Nanobody variants against a ubiquinol-cytochrome c chaperone domain protein

The target was a ubiquinol-cytochrome c chaperone domain-containing protein from Rhodospirillales, and the binder was a nanobody (VHH). Residues are numbered sequentially along each chain, not by an antibody scheme.

Target sequence: MPFSRFFKRRRFDDAANALYVALVEQSRQPAFYRDLGVADTLEGRYDMIILHAYMLFRRLGKGDDGGLRELSQETFDFMFNDMDQNLREMGVTDTGIGKRVQRMAEAFYGRTAAYDKALGQGGRALQQALGRNLYQGVMVPAETEDRMAAYVLAQMAHLDTIADATLLTGQITFIPLAE

Starting nanobody: QVQLVESGGGLVQPGGSLRLSCAASGFIFGLSAMNWVRQPPGKGLEWVSGILPFGDKTTYADSVEGRFTIIRDNDKKMVYLQMTSLKTEDTAVYYCAKDRYSMNSKFGNPDGVDSEGQGTQVTVSS

A model of the two together, with the target as the first chain:
């Protein structure tokens, strides 16, 4: 394609990397697994990455700057390229990689749609979406679901305070889980 | 390496039908929005149609809506453009193109594509 690919592909490499590192690091805070009942498995860790990626992409989608939309796609690409790499390092064959990454992407979109719908409904809809999509039907105490929902709401409010220009650098912090 | 290979072009009379095919490889096809873009003789690129990764949303340029249908088969890594009621104005080289975006594609602009094939010629004339 002669007219856009060279500059647009690499515009936000460092920022996308920084955003992905930040969301993974936050997703792996031990308190989520120790105190909030998230399964400490590859699947549970992936579901936490999905949740944090959802919150970040939701914020990136609120800005008016076309750079944020581009950064969001570059961060998404970085995330799924890393997942492809991890599967290969775990020994998944070349013939199985494509379908696995596609299924992970389908799960990602399905969970983000569920969270987005739940936030629009209010009430206990967010807790119910977390129960299905993060806890995957495993029983956790109602107060645990309430704490996770409160964390998600507080984190989204925090992300809403970050200026577009700061997001475009990739240099952001997530707030910690409340005591 | 991204590879897109178009086929199915040819000469057809006005009012006729034609189906273009595009075979894709070298990228995760199911994560990419896909487009058809065309270049009429002596003119710039014109966006024709787009389809989101799961096929759940399709979009069309006003000039082809109701006449053209974009279809994808993620298992076979194929994109198709079913063209009906062809007009002389549809004469162009048609390119299959990988979108820059996944679910966030806005479509409608050739500048939003990342990669394209060699193209296939469609000629509509009496």
């Amino acid at each position: 394609m002669p007219f856009s690919r060279f500059f647009k592909r690499r515009r936000f490499d460092d920022a996308a990397n920084a955003l992905y590192v930040a969301l993974v690091e936050q997703s792996r805070q031990p308190a989520f697994y120790r105190d909030l009942g998230v399964a400490d498995t590859l699947e549970g860790r992936y579901d936490m990455i999905i949740l944090h990626a959802y919150m970040l992409f939701r914020r990136l989608g609120k800005g008016d700057d076309g750079g944020l939309r581009e950064l969001s796609q570059e961060t998404f690409d970085f995330m799924f390229n890393d997942m492809d790499q991890n599967l290969r390092e775990m020994g998944v064959t070349d013939t199985g990689i494509g379908k696995r990454v596609q299924r992970m992407a389908e799960a990602f979109y399905g969970r983000t749609a569920a969270y987005d719908k739940a936030l629009g409904q209010g009430g206990r809809a967010l807790q119910q979406a977390l129960g299905r999509n993060l806890y995957q039907g495993v029983m956790v105490p109602a107060e645990t679901e309430d704490r996770m929902a409160a964390y998600v709401l507080a984190q989204m409010a925090h992300l809403d305070t970050i200026a577009d220009a700061t997001l475009l650098t990739g240099q952001i912090t997530f707030i910690p889980l409340a005591e | 390496q991204v590879q897109l290979v178009e086929s199915g072009g040819g000469l057809v009379q006005p009012g006729g039908s034609l189906r273009l095919s595009c075979a894709a490889s070298g990228f995760i096809f199911g994560l990419s929005a896909m487009n058809w873009v065309r270049q009429p003789p002596g003119k710039g690129l014109e966006w024709v149609s787009g389809i989101l990764p799961f096929g759940d949303k399709t979009t069309y340029a006003d000039s082809v809506e109701g006449r053209f249908t974009i279809i994808r088969d993620n298992d076979k890594k194929m994109v198709y453009l079913q063209m009906t009621s062809l007009k002389t104005e549809d004469t162009a080289v048609y390119y299959c193109a990988k979108d820059r975006y996944s679910m966030n594609s806005k479509f409608g602009n050739p500048d939003g594509v990342d990669s394209e094939g060699q193209g296939t010629q469609v000629t509509v004339s009496s």

The site was mostly helical. It combined the target's polar R69, E70 and Q73 with a hydrophobic surface of F76, F80, V101, A105 and Y109, accompanied by N81, D84, Q102 and E106. The target's N-terminal loop added M1, P2, F3, R5 and R9. All structures and outcomes here came from computation, and none was measured experimentally.

The first mutant combined D111->E and D114->T. Binder D111 had no stable contact, while D114 formed a salt bridge with target R9. Predicted affinity was lower, and the start remained the running best. The mutant could not be placed reliably on the target. Losing the salt bridge was a plausible cause, but the substitutions were not tested separately.

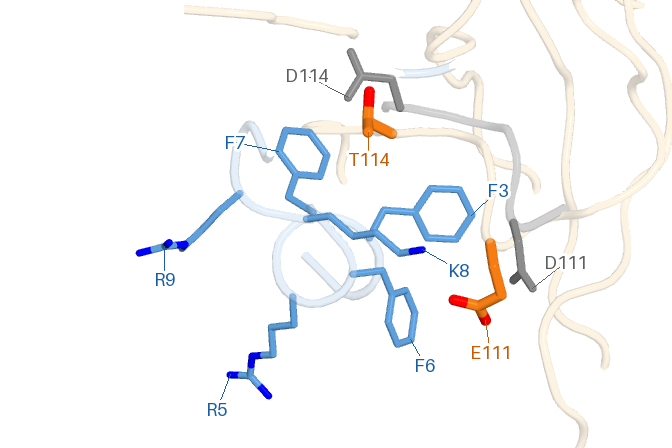
D114->T and D111->E near target F3, R5, K8 and R9, with old side chains gray, new ones orange and target residues blue. Throughout, dashed lines are the polar contacts of just the one model drawn; some don't hold up in repeat predictions, and the text doesn't count them.

The next mutant paired I28->R with F54->N. Binder I28 had rested against target V101, and F54 against E106 and Y109. The pair was predicted to strengthen binding and became the running best. In a shifted pose, R28 hydrogen-bonded to target N81 and formed a salt bridge with D84, while N54 still met Y109. Binder D75 gained a hydrogen bond to target Q102, and binder S102 and M103 reached target F76, with M103 leaving Y109. Arginine's reach to polar partners may have helped, though neither substitution could be credited alone.

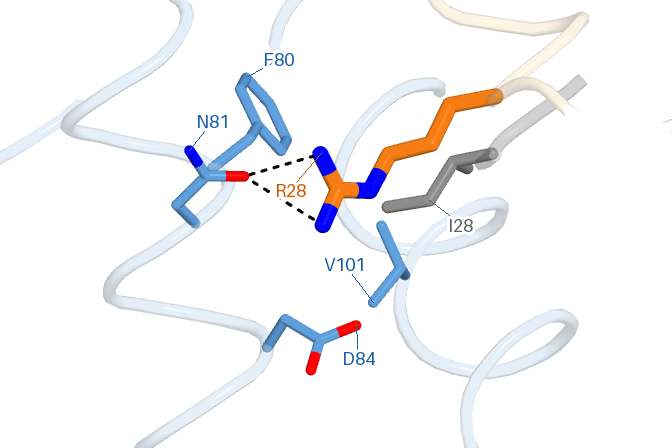
I28->R with target F80, N81, D84 and V101.

S102->L replaced a serine that touched target F76 and hydrogen-bonded to Q73 through both backbone and side chain. The result was a large predicted loss. No dependable pose emerged. Leucine lacks the hydroxyl and was probably too bulky for a position so close to the target helix.

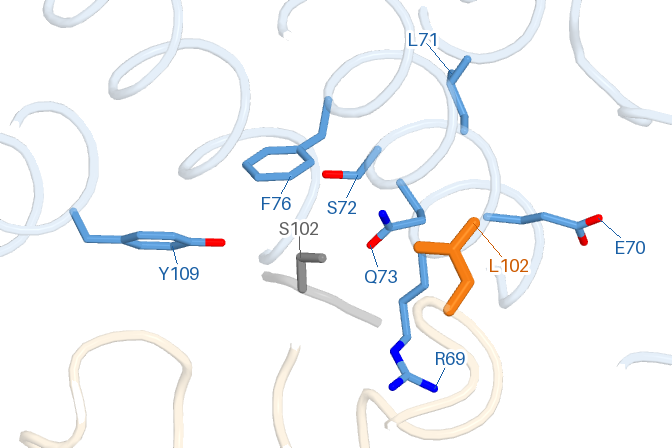
S102->L laid onto the earlier design's pose, with target S72, Q73, F76 and Y109.

K106->Y changed a lysine that lay against target R69. Predicted affinity fell far below that of the running best. Removing a positive charge beside an arginine might have seemed helpful, but the binding geometry became uncertain. A rigid ring may have fitted poorly where the flexible lysine had been.

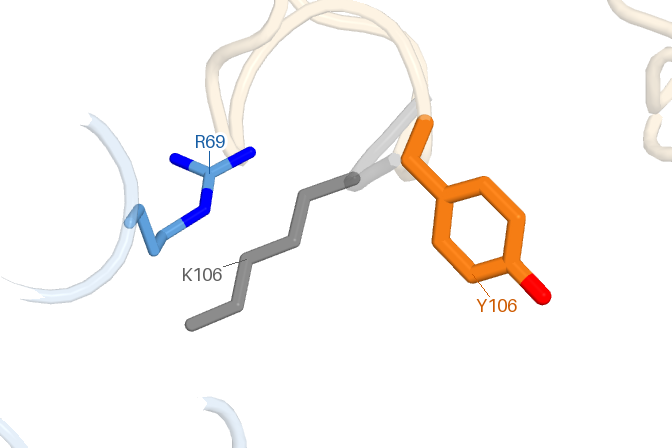
K106->Y overlaid on the earlier design's pose, with target R69.

N54->H altered the binder asparagine that contacted target Y109. It was predicted to weaken binding, so N54 stayed. Without a trustworthy pose, the contacts offered no explanation. A preference for a small side chain over a ring was possible, and would fit the earlier mutant that replaced phenylalanine here.

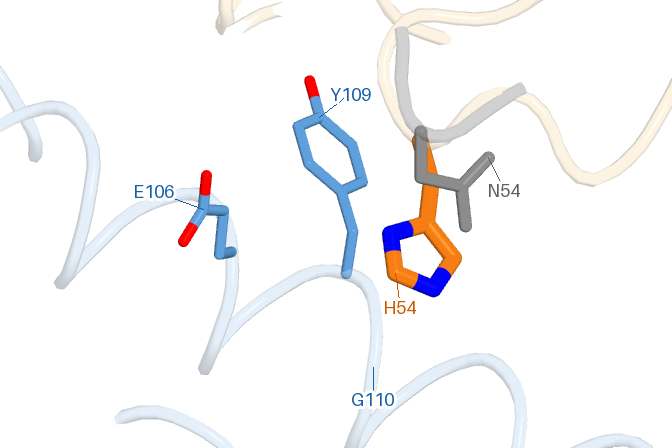
N54->H with target E106, Y109 and G110.

Y101->N and D114->E were tried together. In the running best, Y101 lay against target R69 and Q73, and D114 no longer had a steady partner. Predicted affinity was much lower, with no reliable placement. Loss of the tyrosine's packing was a likely cause, although this mutant alone could not separate the substitutions.

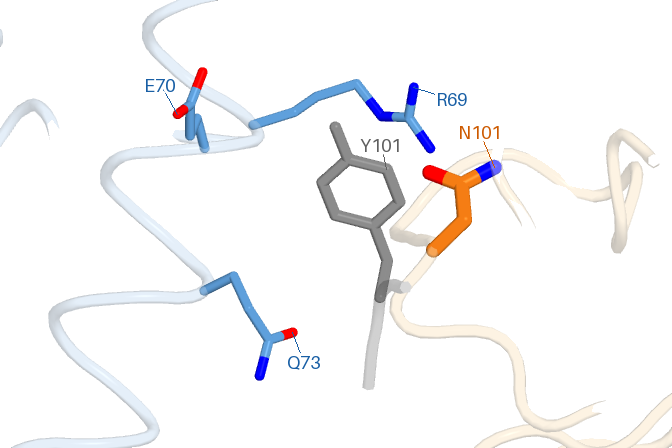
Y101->N laid onto the earlier design's pose, with target R69, E70 and Q73.

Another pairing joined Y101->Q with N104->Y. It changed the same tyrosine on target R69 and Q73, along with an asparagine that only grazed target F57, G61 and R69. This was predicted to weaken binding greatly, and the pose was unresolved. Removing one ring, adding another, or both could have been responsible.

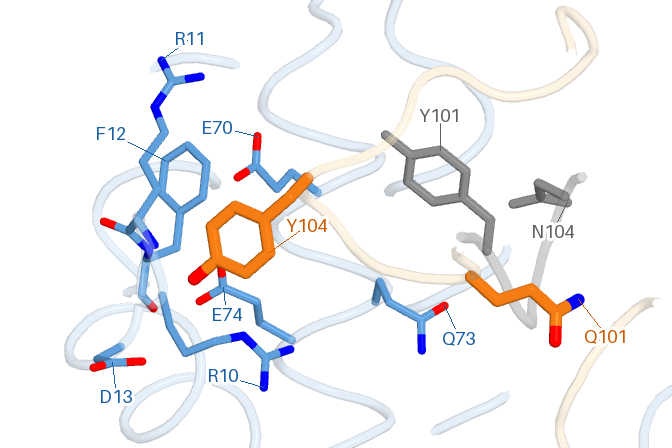
N104->Y and Y101->Q overlaid on the earlier design's pose, with target R10 to D13, E70, Q73 and E74.

Y101->N was then made alone, replacing the ring that met target R69 and Q73. A large predicted loss followed, again without a settled pose. The substitution was therefore damaging even without D114->E, probably because asparagine was too short to cover the same surface.

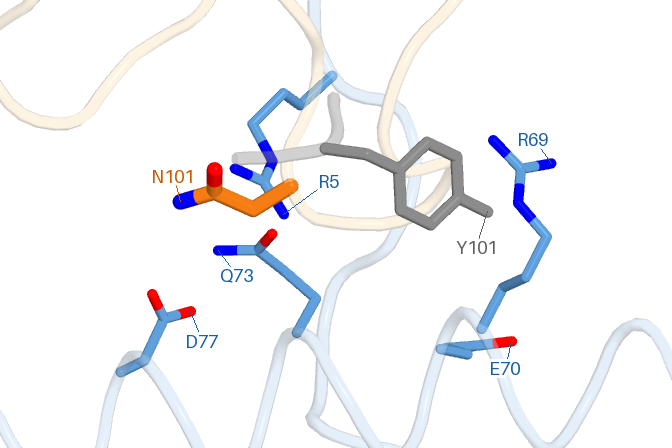
Y101->N on the earlier design's pose, with target R5, R69, E70, Q73 and D77.

Y101->Q put a longer amide in place of that tyrosine beside target R69 and Q73. Predicted affinity was again far lower, and Y101 was retained. No new contacts could be assigned with confidence. Since neither amide served, the position seemed to need a broad ring against these long target side chains, beyond polarity alone.

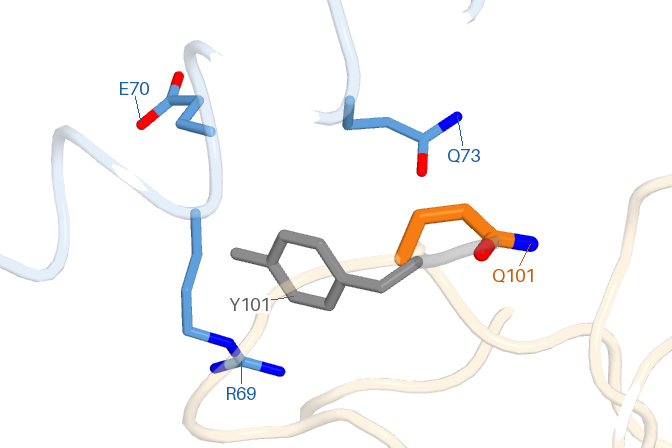
Y101->Q on the earlier design's pose, with target R69, E70 and Q73.

G112->D added an acidic side chain where the binder's glycine had made no consistent contact. It gave a predicted gain and was carried forward with R28 and N54. D112 formed a salt bridge with target R69, and binder N104 gained a hydrogen bond to that arginine's backbone. Binder R28 also settled against target D84, and binder V37 against target F3. Giving R69 an opposite charge probably steadied this part of the interface.

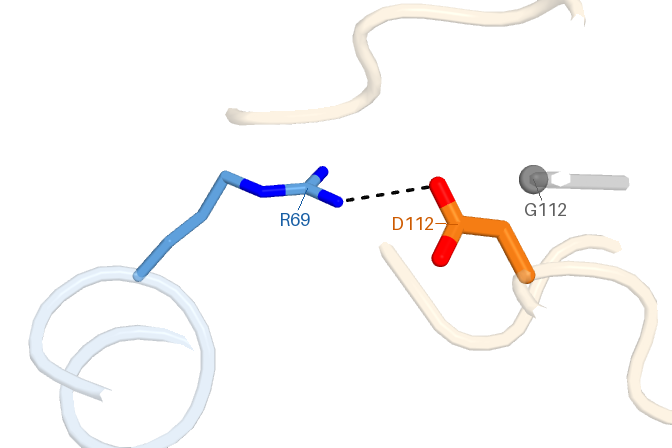
G112->D with target R69.

L31->I exchanged isomers at a binder position nestled against target F76, F80 and A105. Conservative as it was, it was predicted to weaken binding sharply. I31 touched the same residues and added a backbone hydrogen bond to target Y109, but the recently gained contacts of binder V37 and N104 disappeared. Branching nearer the backbone may have changed the fit enough to disturb distant parts of the interface.

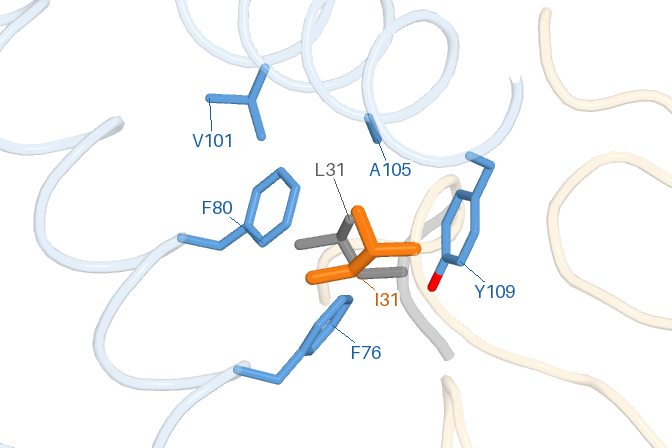
L31->I with target F76, F80, V101, A105 and Y109.

R100->T replaced an arginine that lay along target E70 and formed a salt bridge with it. The predicted loss was large. T100 only brushed target Q73, the pose moved, and binder S102 left target F76, while V37 and N104 also lost contacts. Threonine had neither the length nor the charge to engage E70, which likely helped to orient the nanobody.

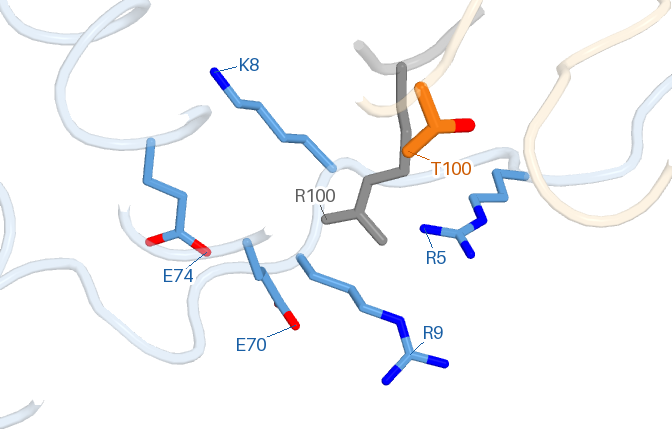
R100->T with target R5, K8, R9, E70 and E74.

G30->V introduced a side chain at a binder glycine that scarcely reached target Y109. Predicted affinity was higher, making this mutant the running best. V30 sat against target Q102 and A105, and its backbone hydrogen-bonded to Y109. Valine probably filled unused space along the helix, enough to outweigh a new like-charge approach between binder D75 and target E106.

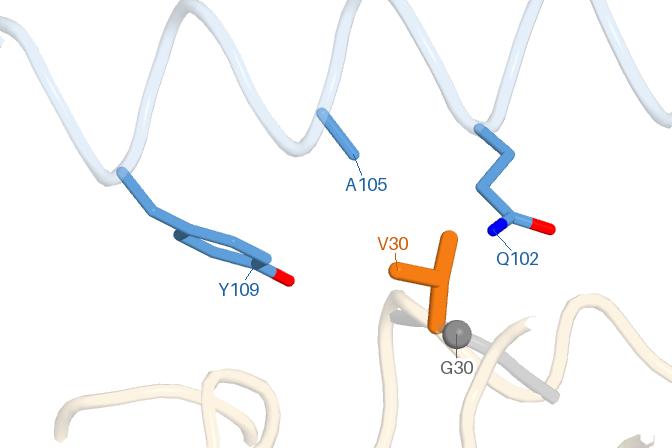
G30->V with target Q102, A105 and Y109.

S102->T came together with V113->L. Binder S102 had touched target F76 and made a backbone hydrogen bond to Q73, and V113 had contacted target F3. The pair was predicted to weaken binding substantially. T102 kept the hydrogen bond but lost F76, and L113 found no stable partner. Binder V30 lost its hold on target A105 and Y109, although L31 and M103 gained contacts. Either larger side chain might have upset a close fit.

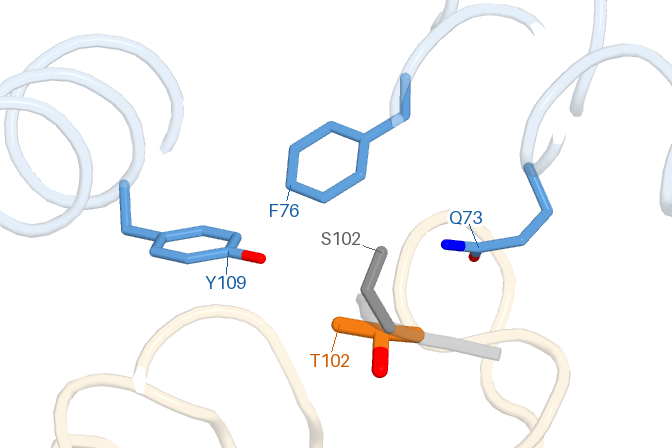
S102->T with target Q73, F76 and Y109.

S105->G removed the side chain of a binder serine in marginal contact with target R69. Predicted affinity dropped steeply. G105 remained at the fringe of R69, but the pose shifted. Binder R100 lost its salt bridge to target E70, V30 its hydrogen bond to Y109, and L45 its contact with F3, while binder L31 and M103 made new contacts. The local contact did not explain the loss, but glycine's flexibility may have loosened the loop.

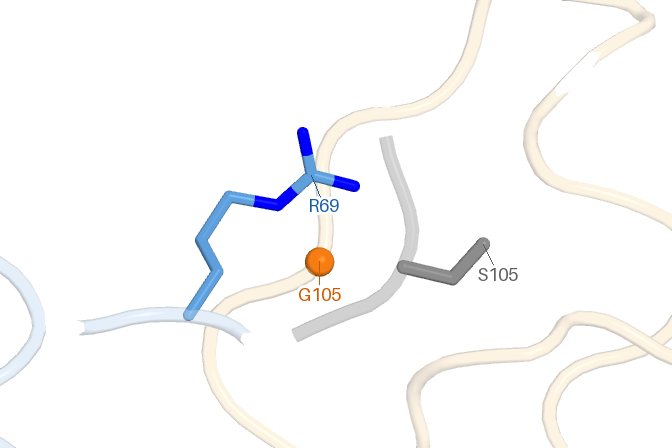
S105->G with target R69.

N104->Y was tested by itself. In the running best, this asparagine was hydrogen-bonded to target R69, both through its own backbone and to the arginine's backbone. The substitution brought a large predicted loss and was not kept. No credible pose was found. Tyrosine was probably too large to preserve that close polar fit.

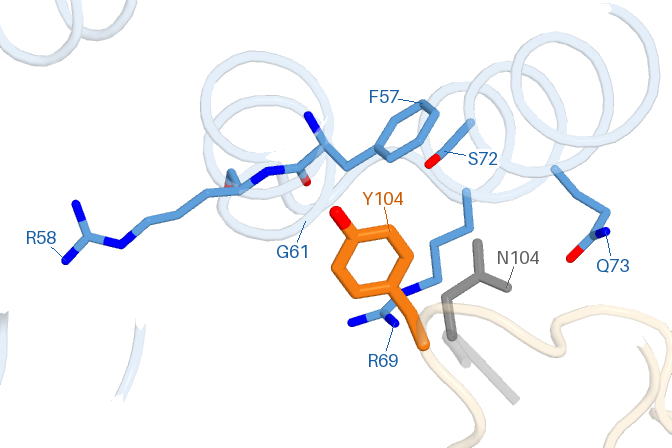
N104->Y with target F57, R58, G61, R69, S72 and Q73.

The best design overall carried I28->R, G30->V, F54->N and G112->D. Its predicted affinity was far higher than that of the start, and its interface was modelled with confidence.

Final nanobody: QVQLVESGGGLVQPGGSLRLSCAASGFRFVLSAMNWVRQPPGKGLEWVSGILPNGDKTTYADSVEGRFTIIRDNDKKMVYLQMTSLKTEDTAVYYCAKDRYSMNSKFGNPDDVDSEGQGTQVTVSS

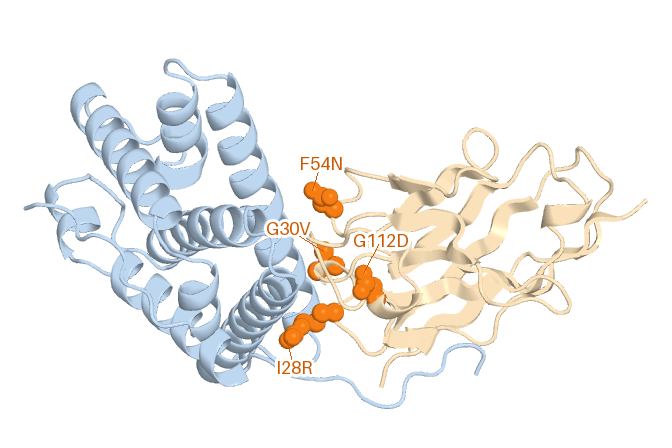
The whole final complex, with the target pale blue, the binder pale orange and side chains that differ from the start as orange spheres.

Around target R69, E70 and Q73, the predictions favored complementary charges and a closely fitting binder loop. That meant arginine at 100 for E70, aspartate at 112 for R69, tyrosine at 101 across the polar side chains, a small serine at 102 beside Q73 and F76, and asparagine at 104 to hydrogen-bond with R69. Binder S105 and K106 were also preferred to their replacements, despite modest contacts.

On the neighboring helical surface, they favored leucine at binder position 31 against target F76 and F80, and valine at 30 against Q102 and A105. Arginine at 28, reaching target N81 and D84, was favored jointly with asparagine at 54 on Y109. The binder's hydrophobic V37, L45 and V113 accommodated target F3. The predictions argued against amides at 101, bulk at 102, tyrosine at 104 or 106, glycine at 105, a short neutral residue at 100, histidine at 54, and even isoleucine at 31.